# Antibody Fv variants against a bacterial acylphosphatase

The target is a bacterial acylphosphatase, a small enzyme that hydrolyzes acyl phosphates. Its site consists mainly of two loops and adjoining helix residues, with a mix of aromatic and charged side chains.

Target sequence: MRQSAGQPADAAGGGGAAGRSRTVRAVVSGRVQGVGFRYFCQQEASALGLVGSVSNLDDGTVEVLAQGPSDDVSRLIAWLYRGPRWAEVDDVLVEERAPGCLSGTTFEVAR

Starting Fv: VH: QVQLVQSGAEVKKPGSSVKVSCKASGYSSTLRGVSWVRQAPGQGLEWIGGINTRKDETNYNAKFQGRVTITVDKSTTTAYMELSSLRSEDTAVYFCAREDFKDGKPPMWVWGQGTTVTVSS VL: DIQMTQSPSSLSASVGDRVTITCKASQSVLNFLAWYQQKPGKAPKFLIYAASNLDSGVPDRFSGSGSGTDFTLTISSLQPEDFATYFCQQFFYDVDTFGQGTKLEIK

Computed backbone of the complex, before any changes:
């Protein structure tokens, strides 16, 4: 079990699952393309310090790959259910992935 | 066709409140989103705030936060804007506008006729 | 806070002139920009959505262009009924922001 040493704001509250890395694939359905979803998703995820990507899929959904501290991944998922101002989110299908499986250092719009 | 009809002109004293109504009528008169905009004499357009009834979310211009309340009565298809602690600087024409991102069109597609609010001693 | 800056603040032109009005956003709004026309004592009239799409019934002498931060409204051959104030408005972020307006006057 490794301790995180580089996060002074996180160290006081650490314990249990809150500090553990989590990786998810989320598929967001509804009126979610053409509404700025990817732009605002990138802003939210970057503000949370998450890595990963957001993409428009050909079936009209938005795919989100997100990795970071479990609580911050959960905050992003909660945001996905709401979406940006003009989005109408019908559902968010969340799949857990192996922790640490994303290799990037930033959160990007992939497509 | 959607039409927005606003309540009549108001003359108010400083420190009082005003409540302006905006009723939607005609085909497709559902109020999914309503925005309020004002225009002081000889000035530009200033967004006050808006309501998204689908998400039950209200957003206000920070300038008006704490003094403005925007609501919608879905049963009468009427939106309301109440501005409290009125000052002479609040003298303006107040417009409602349909705020709906439907069929690729922008949120302020349909405007009410405006309501003149005059604040004077 | 996002700012929308129009240029010029006013201009005088003659019937038949080509007129260009610009709108600059302090940060990107993608193409989430609308243009409105307002005549004295009237509510604004919607002209253009998504930077470049004319509303139904707007004459084709009106056109819009741009994306990101820099946008333009053009009237290719000015008509007497076009003398009005023009506003740009972003609808990308949680708050709406209008440009200060451009007053177009007859010379």
């Amino acid at each position: 079990m490794r301790q995180s040493a580089g996060q002074p704001a996180d160290a006081a509250g650490g314990g249990g699952a809150a500090g553990r890395s989590r990786t998810v694939r989320a598929v967001v359905s509804g009126r979610v393309q053409g509404v700025g979803f990817r732009y605002f998703c990138q802003q939210e995820a970057s503000a949370l310090g998450l890595v990963g990507s957001v993409s428009n899929l050909d079936d009209g959904t938005v795919e989100v790959l997100a990795q970071g501290p479990s609580d911050d991944v959960s905050r992003l998922i909660a945001w996905l259910y709401r979406g940006p101002r003009w989005a109408e989110v019908d559902d968010v299908l969340v799949e857990e992935r192996a922790p640490g499986c994303l290799s990037g250092t930033t959160f990007e719009v992939a497509r | 066709q959607v039409q927005l009809v606003q309540s009549g002109a108001e003359v108010k004293k400083p420190g009082s409140s005003v409540k302006v109504s905006c009723k939607a009528s005609g085909y497709s008169s559902t109020l999914r989103g309503v925005s309020w905009v004002r225009q002081a004499p000889g000035q530009g357009l200033e967004w006050i705030g808006g309501i998204n009834t689908r998400k039950d979310e209200t957003n206000y211009n920070a300038k008006f936060q704490g003094r403005v309340t925007i609501t919608v009565d879905k049963s009468t298809t009427t939106a309301y804007m109440e501005l409290s602690s009125l000052r002479s600087e609040d003298t303006a024409v107040y417009f409602c506008a349909r705020e709906d991102f439907k069929d690729g069109k922008p949120p302020m597609w349909v405007w009410g006729q405006g309501t003149t609010v005059t604040v004077s001693s | 806070d996002i700012q929308m800056t129009q240029s010029p603040s006013s201009l005088s032109a003659s019937v038949g002139d080509r007129v260009t009005i610009t709108c600059k956003a302090s940060q990107s709004v993608l193409n989430f920009l609308a243009w409105y026309q307002q005549k004295p004592g009237k509510a604004p009239k919607f002209l253009i959505y998504a930077a470049s799409n004319l509303d139904s019934g707007v004459p084709d002498r009106f056109s819009g262009s741009g994306s990101g931060t820099d946008f333009t409204l053009t009237i290719s051959s000015l008509q007497p009924e076009d003398f009005a104030t023009y506003f740009c408005q972003q609808f990308f972020y949680d708050v709406d922001t209008f440009g200060q307006g451009t007053k177009l006057e007859i010379k």

Binder residues are labeled HC (heavy chain) or LC (light chain), and numbering is sequential along each chain. On the target, the site includes Arg31, Gly34 to Gly36, Tyr39, Phe40, Arg82 to Glu88, and Asp90. All structures and outcomes are predictions from modeled complexes, not measurements. Each step edits the baseline, the best design so far, which is replaced only when a variant ranks above it.

## 1. HC R32I + HC N52S

HC Arg32 grazes target Glu88, and HC Asn52 grazes target Arg85. The R32I + N52S variant should bind less tightly than the baseline. It has no reliable pose, so contacts cannot explain the loss or assign it to either edit.

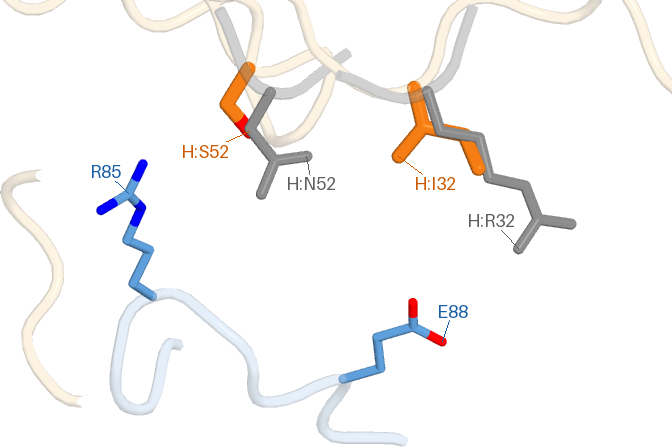
HC R32I + HC N52S laid onto the earlier pose near target Arg85 and Glu88, with old side chains gray, new ones orange and target residues blue. In every panel, a dashed line is a polar contact in that particular model; the description keeps to bonds found in a majority of the models.

## 2. LC F92W

LC Phe92, in CDR-L3, rests against target Tyr39 and Phe40. The F92W edit is predicted to compromise affinity. The variant cannot be placed with confidence, though the larger indole ring may be too bulky beside these two helix aromatics.

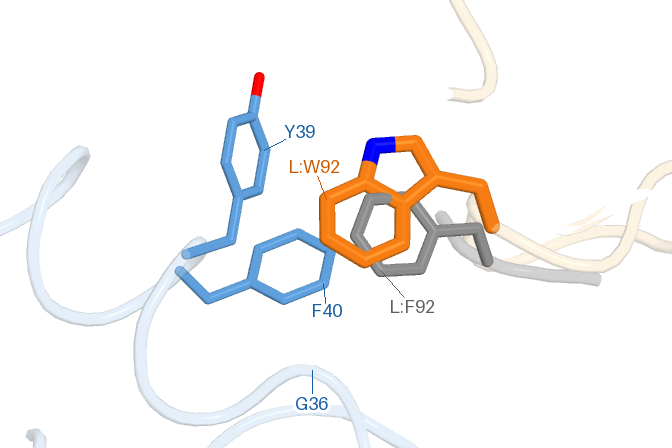
LC F92W with target Gly36, Tyr39 and Phe40.

## 3. LC F92L

The next edit is LC F92L, replacing the same ring against target Tyr39 and Phe40. This binder is predicted to bind more strongly and becomes the baseline. Leucine keeps both contacts, and its smaller, branched side chain probably fits the aromatic pair more comfortably.

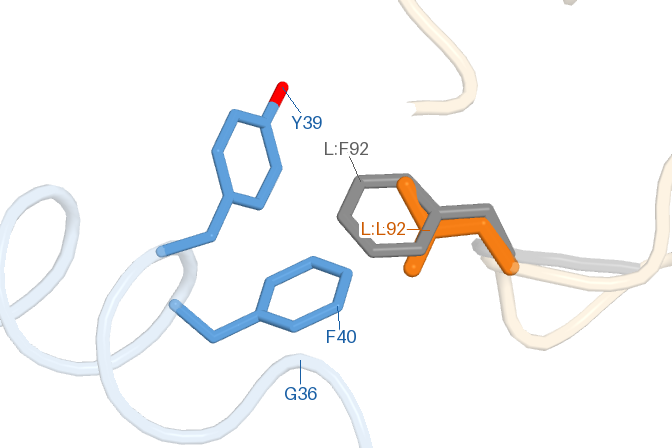
LC F92L with target Gly36, Tyr39 and Phe40.

## 4. HC R54M

HC Arg54, in CDR-H2, lies against target Glu88 and forms a salt bridge with it. Predicted binding after R54M is greatly reduced. Methionine hardly reaches the glutamate, and the pose shifts: LC Phe32 and LC Phe91 leave target Trp86, while LC Asp94 gains a backbone hydrogen bond to target Arg85. The arginine likely helps hold the Fv in position.

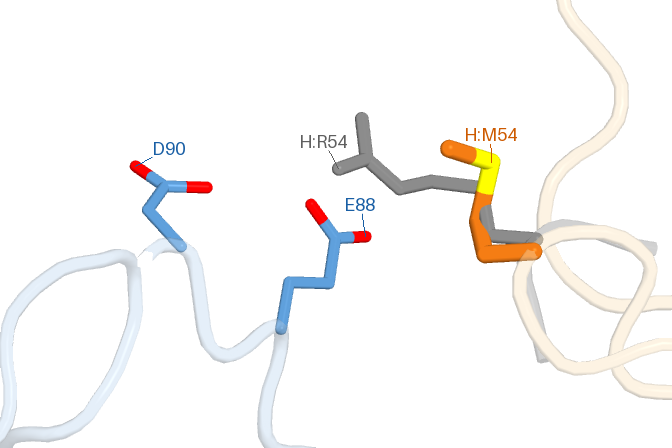
HC R54M with target Glu88 and Asp90.

## 5. LC L30F

LC Leu30, in CDR-L1, sits against target Tyr39. Compared with the baseline, L30F is predicted to be far weaker. No dependable pose emerges, so crowding of the tyrosine by a rigid ring is only a possible reason.

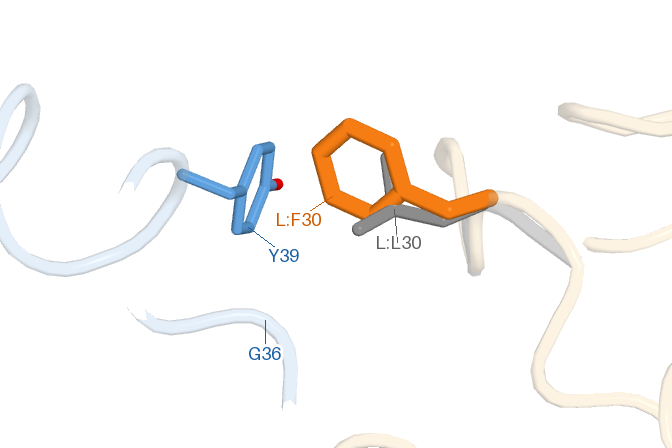
LC L30F laid onto the earlier pose, with target Gly36 and Tyr39.

## 6. HC F101S + LC L92V

HC Phe101, in CDR-H3, contacts target Arg31 and Trp86, while LC Leu92 covers target Tyr39 and Phe40. The F101S + L92V variant should bind far less tightly than the baseline.

Serine only brushes target Arg31, and valine keeps just target Phe40. LC Phe32 and LC Phe91 lose target Trp86, HC Glu57 loses its salt bridge to target Arg82, and HC Arg32 nears the like-charged target Arg31. Lost hydrophobic packing is the likely cause, but the two edits' shares cannot be separated.

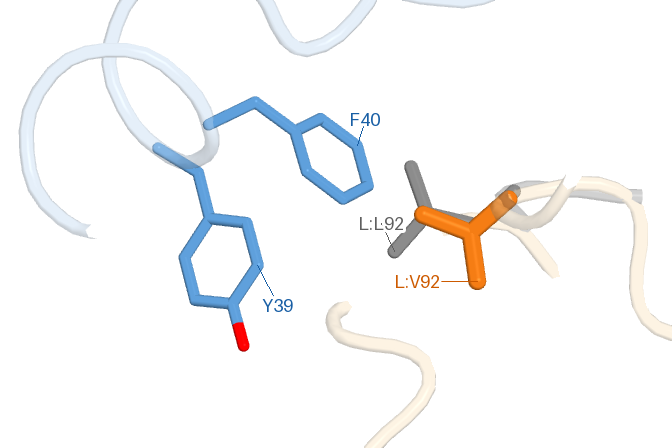
LC L92V with target Tyr39 and Phe40.

## 7. LC D94G

LC Asp94, in CDR-L3, makes only marginal contact with target Arg85. The D94G edit lowers predicted affinity. Glycine gains a backbone hydrogen bond to that arginine, but the salt bridge from HC Glu57 to target Arg82 breaks and HC Arg32 approaches target Arg31. A looser loop, or less negative charge near target Arg85, may outweigh the new bond.

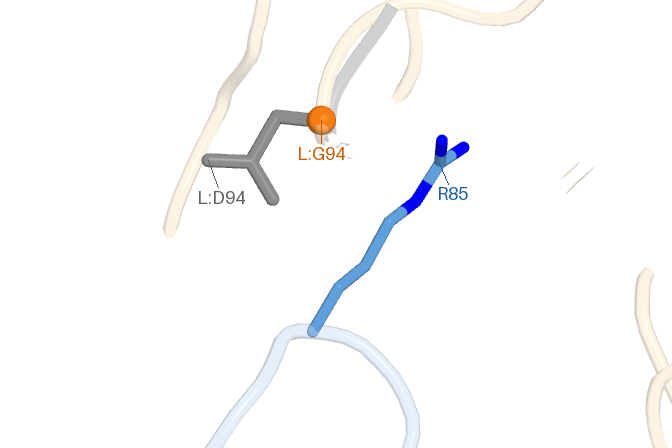
LC D94G with target Arg85.

## 8. LC Y93R

LC Tyr93 packs against target Tyr39 and Phe40, hydrogen-bonds to the former, and bonds through its backbone to target Arg85. With Y93R, the binder is expected to bind far more weakly. Arginine retains the hydrogen bonds but not the packing. LC Phe32 also loses target Trp86, and HC Arg32 nears target Arg31. The ring seems to supply a fit that hydrogen bonds alone cannot.

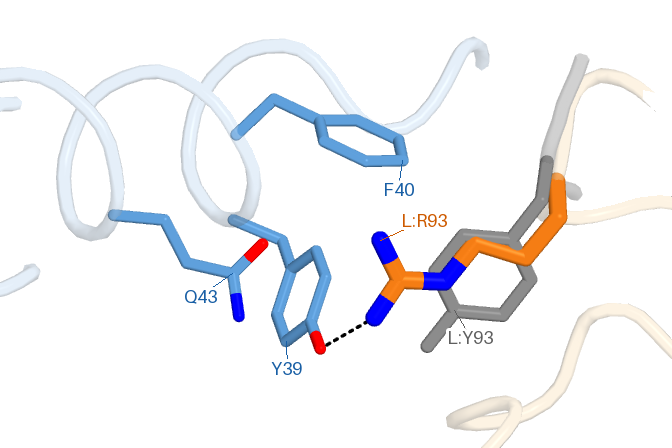
LC Y93R with target Tyr39, Phe40 and Gln43.

## 9. HC D100G + LC F91Y

HC Asp100, in CDR-H3, has no lasting target contact. LC Phe91, in CDR-L3, lies against target Trp86 and makes a backbone hydrogen bond to it. Predicted binding after D100G + F91Y is improved, and both edits enter the baseline.

Tyrosine keeps the same contacts, glycine stays clear of the target, and HC Arg54 loses its salt bridge to target Glu88. These contacts do not explain the gain, and neither edit can be credited alone.

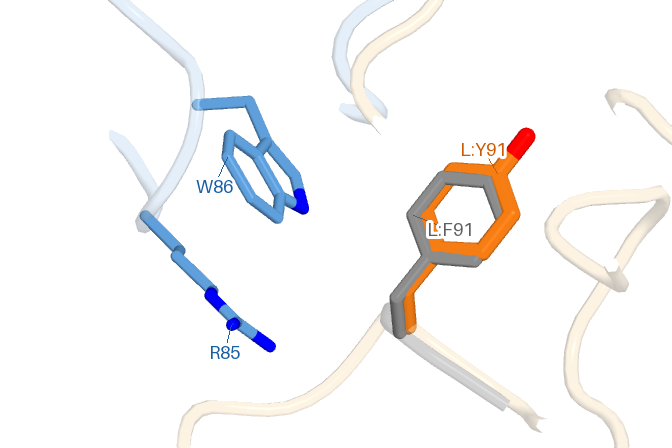
LC F91Y with target Arg85 and Trp86.

## 10. HC K105L

HC Lys105, in CDR-H3, does not consistently touch the target. Against the baseline, K105L is predicted to be about equivalent, and it is not carried forward. Leucine settles against target Arg31 and Trp86, but HC Glu99 loses its salt bridge to target Arg85. The two effects may cancel.

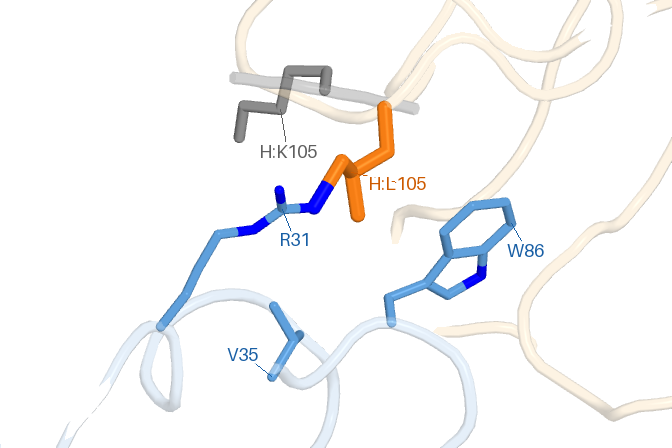
HC K105L with target Arg31, Val35 and Trp86, the old binder laid onto the new pose.

## 11. LC L92F + LC Y93R

LC Leu92 and LC Tyr93 both lie against target Tyr39 and Phe40, and LC Tyr93 also hydrogen-bonds to target Tyr39 and Arg85. The L92F + Y93R variant should bind less tightly than the baseline. Phenylalanine contacts both aromatics, while arginine keeps target Phe40 and the backbone bond to target Arg85 but loses target Tyr39. Each residue was also disfavored separately, so both may contribute.

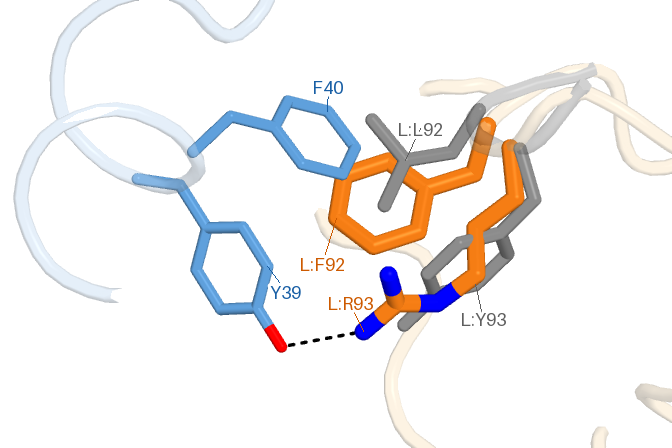
LC L92F + LC Y93R with target Tyr39 and Phe40.

## 12. LC F32Y

LC Phe32, in CDR-L1, nestles against target Val35, Gly36 and Trp86. The F32Y edit severely compromises predicted affinity. Tyrosine contacts target Gly34 and Gly36 and hydrogen-bonds to the latter's backbone, while LC Tyr93 loses its backbone bond to target Arg85. Accommodating the hydroxyl probably draws the ring off the hydrophobic surface of target Val35 and Trp86.

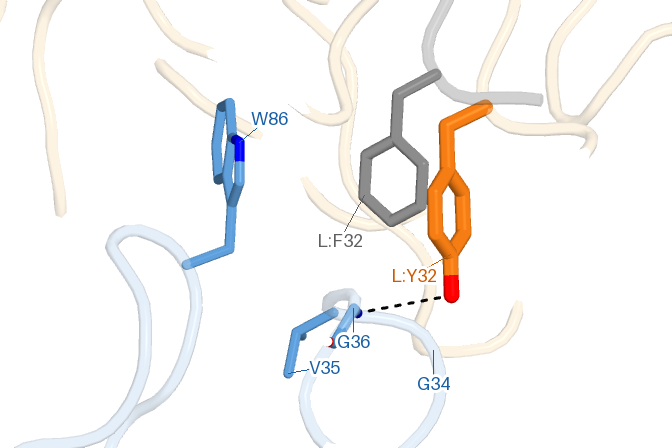
LC F32Y with target Gly34, Val35, Gly36 and Trp86.

## 13. LC L92S

This step evaluates LC L92S, at the leucine spanning target Tyr39 and Phe40. The binder is predicted to bind more weakly than the baseline. Serine only skims target Phe40 and Arg85, and LC Tyr93 loses its hydrogen bond to target Tyr39, although HC Lys55 gains one to the target Arg85 backbone. Serine is likely too small and polar for this patch.

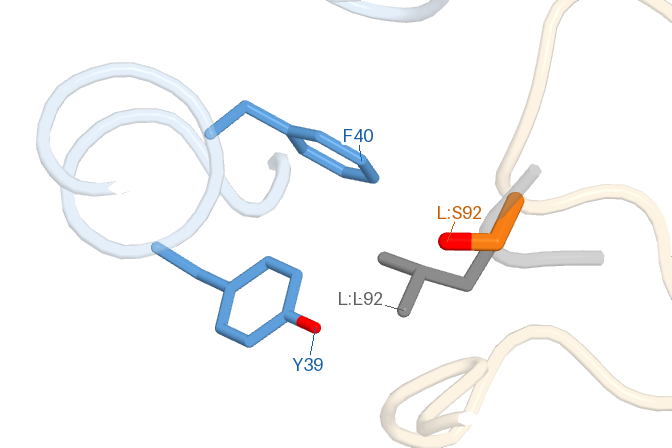
LC L92S with target Tyr39 and Phe40.

## 14. HC R54G

In the current baseline, HC Arg54 lies against target Glu88 without a salt bridge. Predicted binding after R54G is reduced. Glycine makes no stable contact, which suggests that arginine's reach and positive charge help even without a close ion pair.

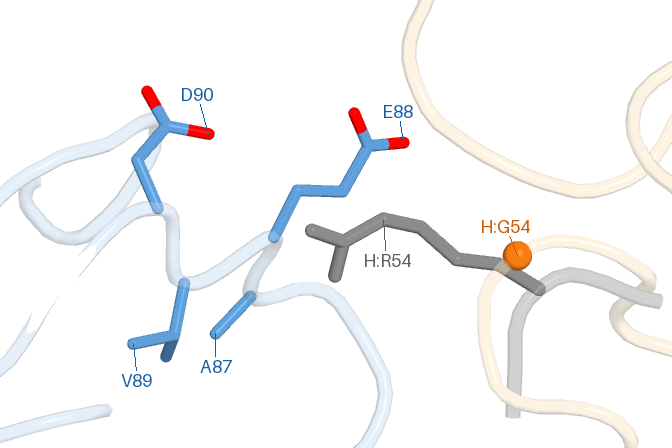
HC R54G with target Ala87, Glu88, Val89 and Asp90.

## 15. HC P107A

HC Pro107, in CDR-H3, has no persistent target contact in this baseline. By comparison, P107A is predicted to be stronger, and it is carried forward. Alanine just reaches target Trp86, too little to explain the gain. Removing proline's backbone constraint may let the loop settle better.

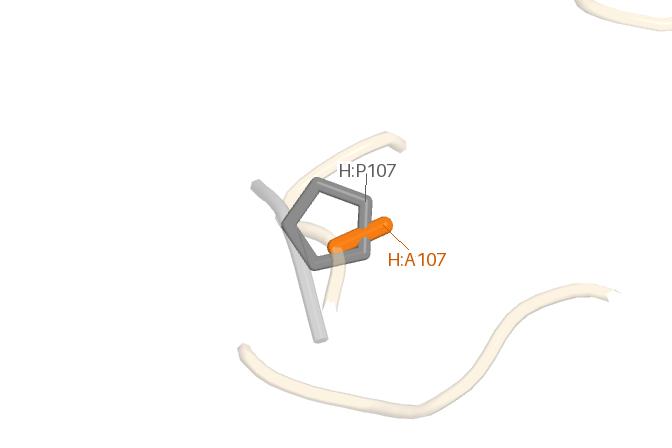
HC P107A, with no target residue close enough to draw.

## 16. HC P106R + LC D94W

HC Pro106, in CDR-H3, rests on target Trp86, and LC Asp94 grazes target Arg85. The P106R + D94W variant should bind far less tightly than the baseline.

The new arginine still contacts target Trp86. The new tryptophan packs against target Arg85 and makes a backbone hydrogen bond to it, while LC Tyr91 loses its own backbone bond there. The added bulk may strain the loops, but the contacts explain little, and neither edit is tested alone.

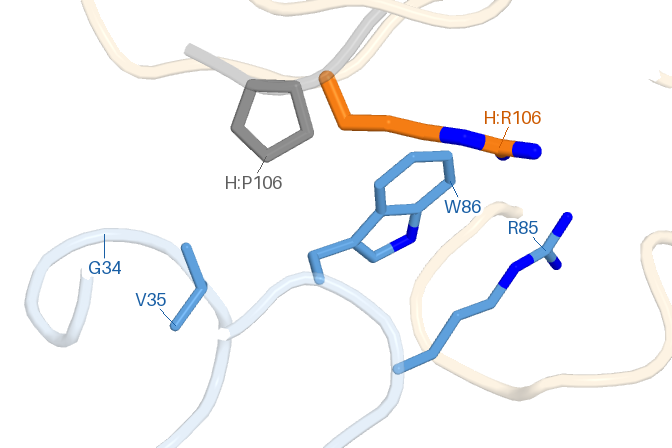
HC P106R with target Gly34, Val35, Arg85 and Trp86.

## 17. HC F101K

HC Phe101 lies against target Arg31 and Trp86. The F101K edit is predicted to cut affinity sharply. Lysine loses the tryptophan and scarcely meets the arginine. Losing the ring is the likely cause, consistent with step 6, and repulsion between the positive charges may add to it.

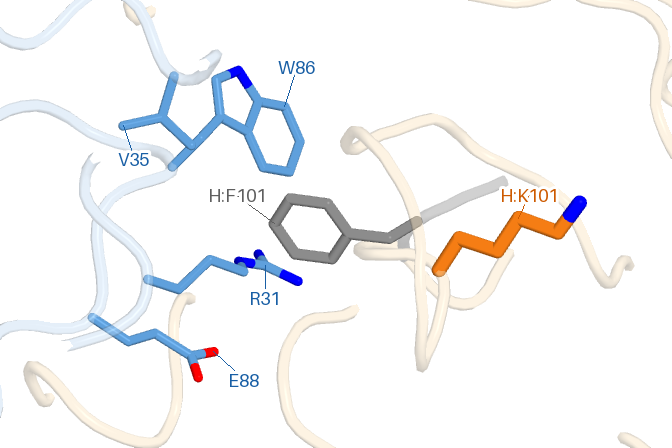
HC F101K with target Arg31, Val35, Trp86 and Glu88.

## The best design and what the target favors

The best design comes from step 15 and carries HC D100G + HC P107A + LC F91Y + LC F92L. It is predicted to bind far better than the start, with a confidently modeled interface.

Final Fv: VH: QVQLVQSGAEVKKPGSSVKVSCKASGYSSTLRGVSWVRQAPGQGLEWIGGINTRKDETNYNAKFQGRVTITVDKSTTTAYMELSSLRSEDTAVYFCAREGFKDGKPAMWVWGQGTTVTVSS VL: DIQMTQSPSSLSASVGDRVTITCKASQSVLNFLAWYQQKPGKAPKFLIYAASNLDSGVPDRFSGSGSGTDFTLTISSLQPEDFATYFCQQYLYDVDTFGQGTKLEIK

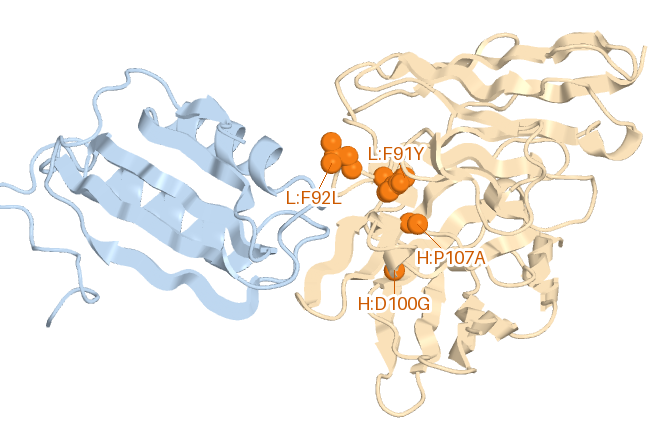
The whole final complex, with the target pale blue, the binder pale orange and side chains that differ from the start as orange spheres.

The predictions favor hydrophobic rings around target Trp86, supplied by HC Phe101, HC Pro106, LC Phe32 and LC Tyr91. At target Tyr39 and Phe40, they favor the medium aliphatic LC Leu30 and LC Leu92 alongside the aromatic LC Tyr93. Small residues suit HC 107 and possibly HC 100, for reasons the contacts leave open.

Complementary polar groups complete the modeled interface. HC Glu99 and LC Asp96 pair with target Arg85, while HC Arg32 and HC Arg54 pair with target Glu88, although HC Arg32 also lies near target Arg31. HC Asn52 and HC Lys55 hydrogen-bond to the target backbone between Arg82 and Ala87.

The predictions argue against aromatic bulk at LC 30 or LC 92, serine at LC 92, a hydroxyl on LC Phe32, positive charges in place of HC Phe101 or LC Tyr93, and removing HC Arg54 or LC Asp94. They favor keeping the existing packing and salt bridges over adding a contact that displaces them.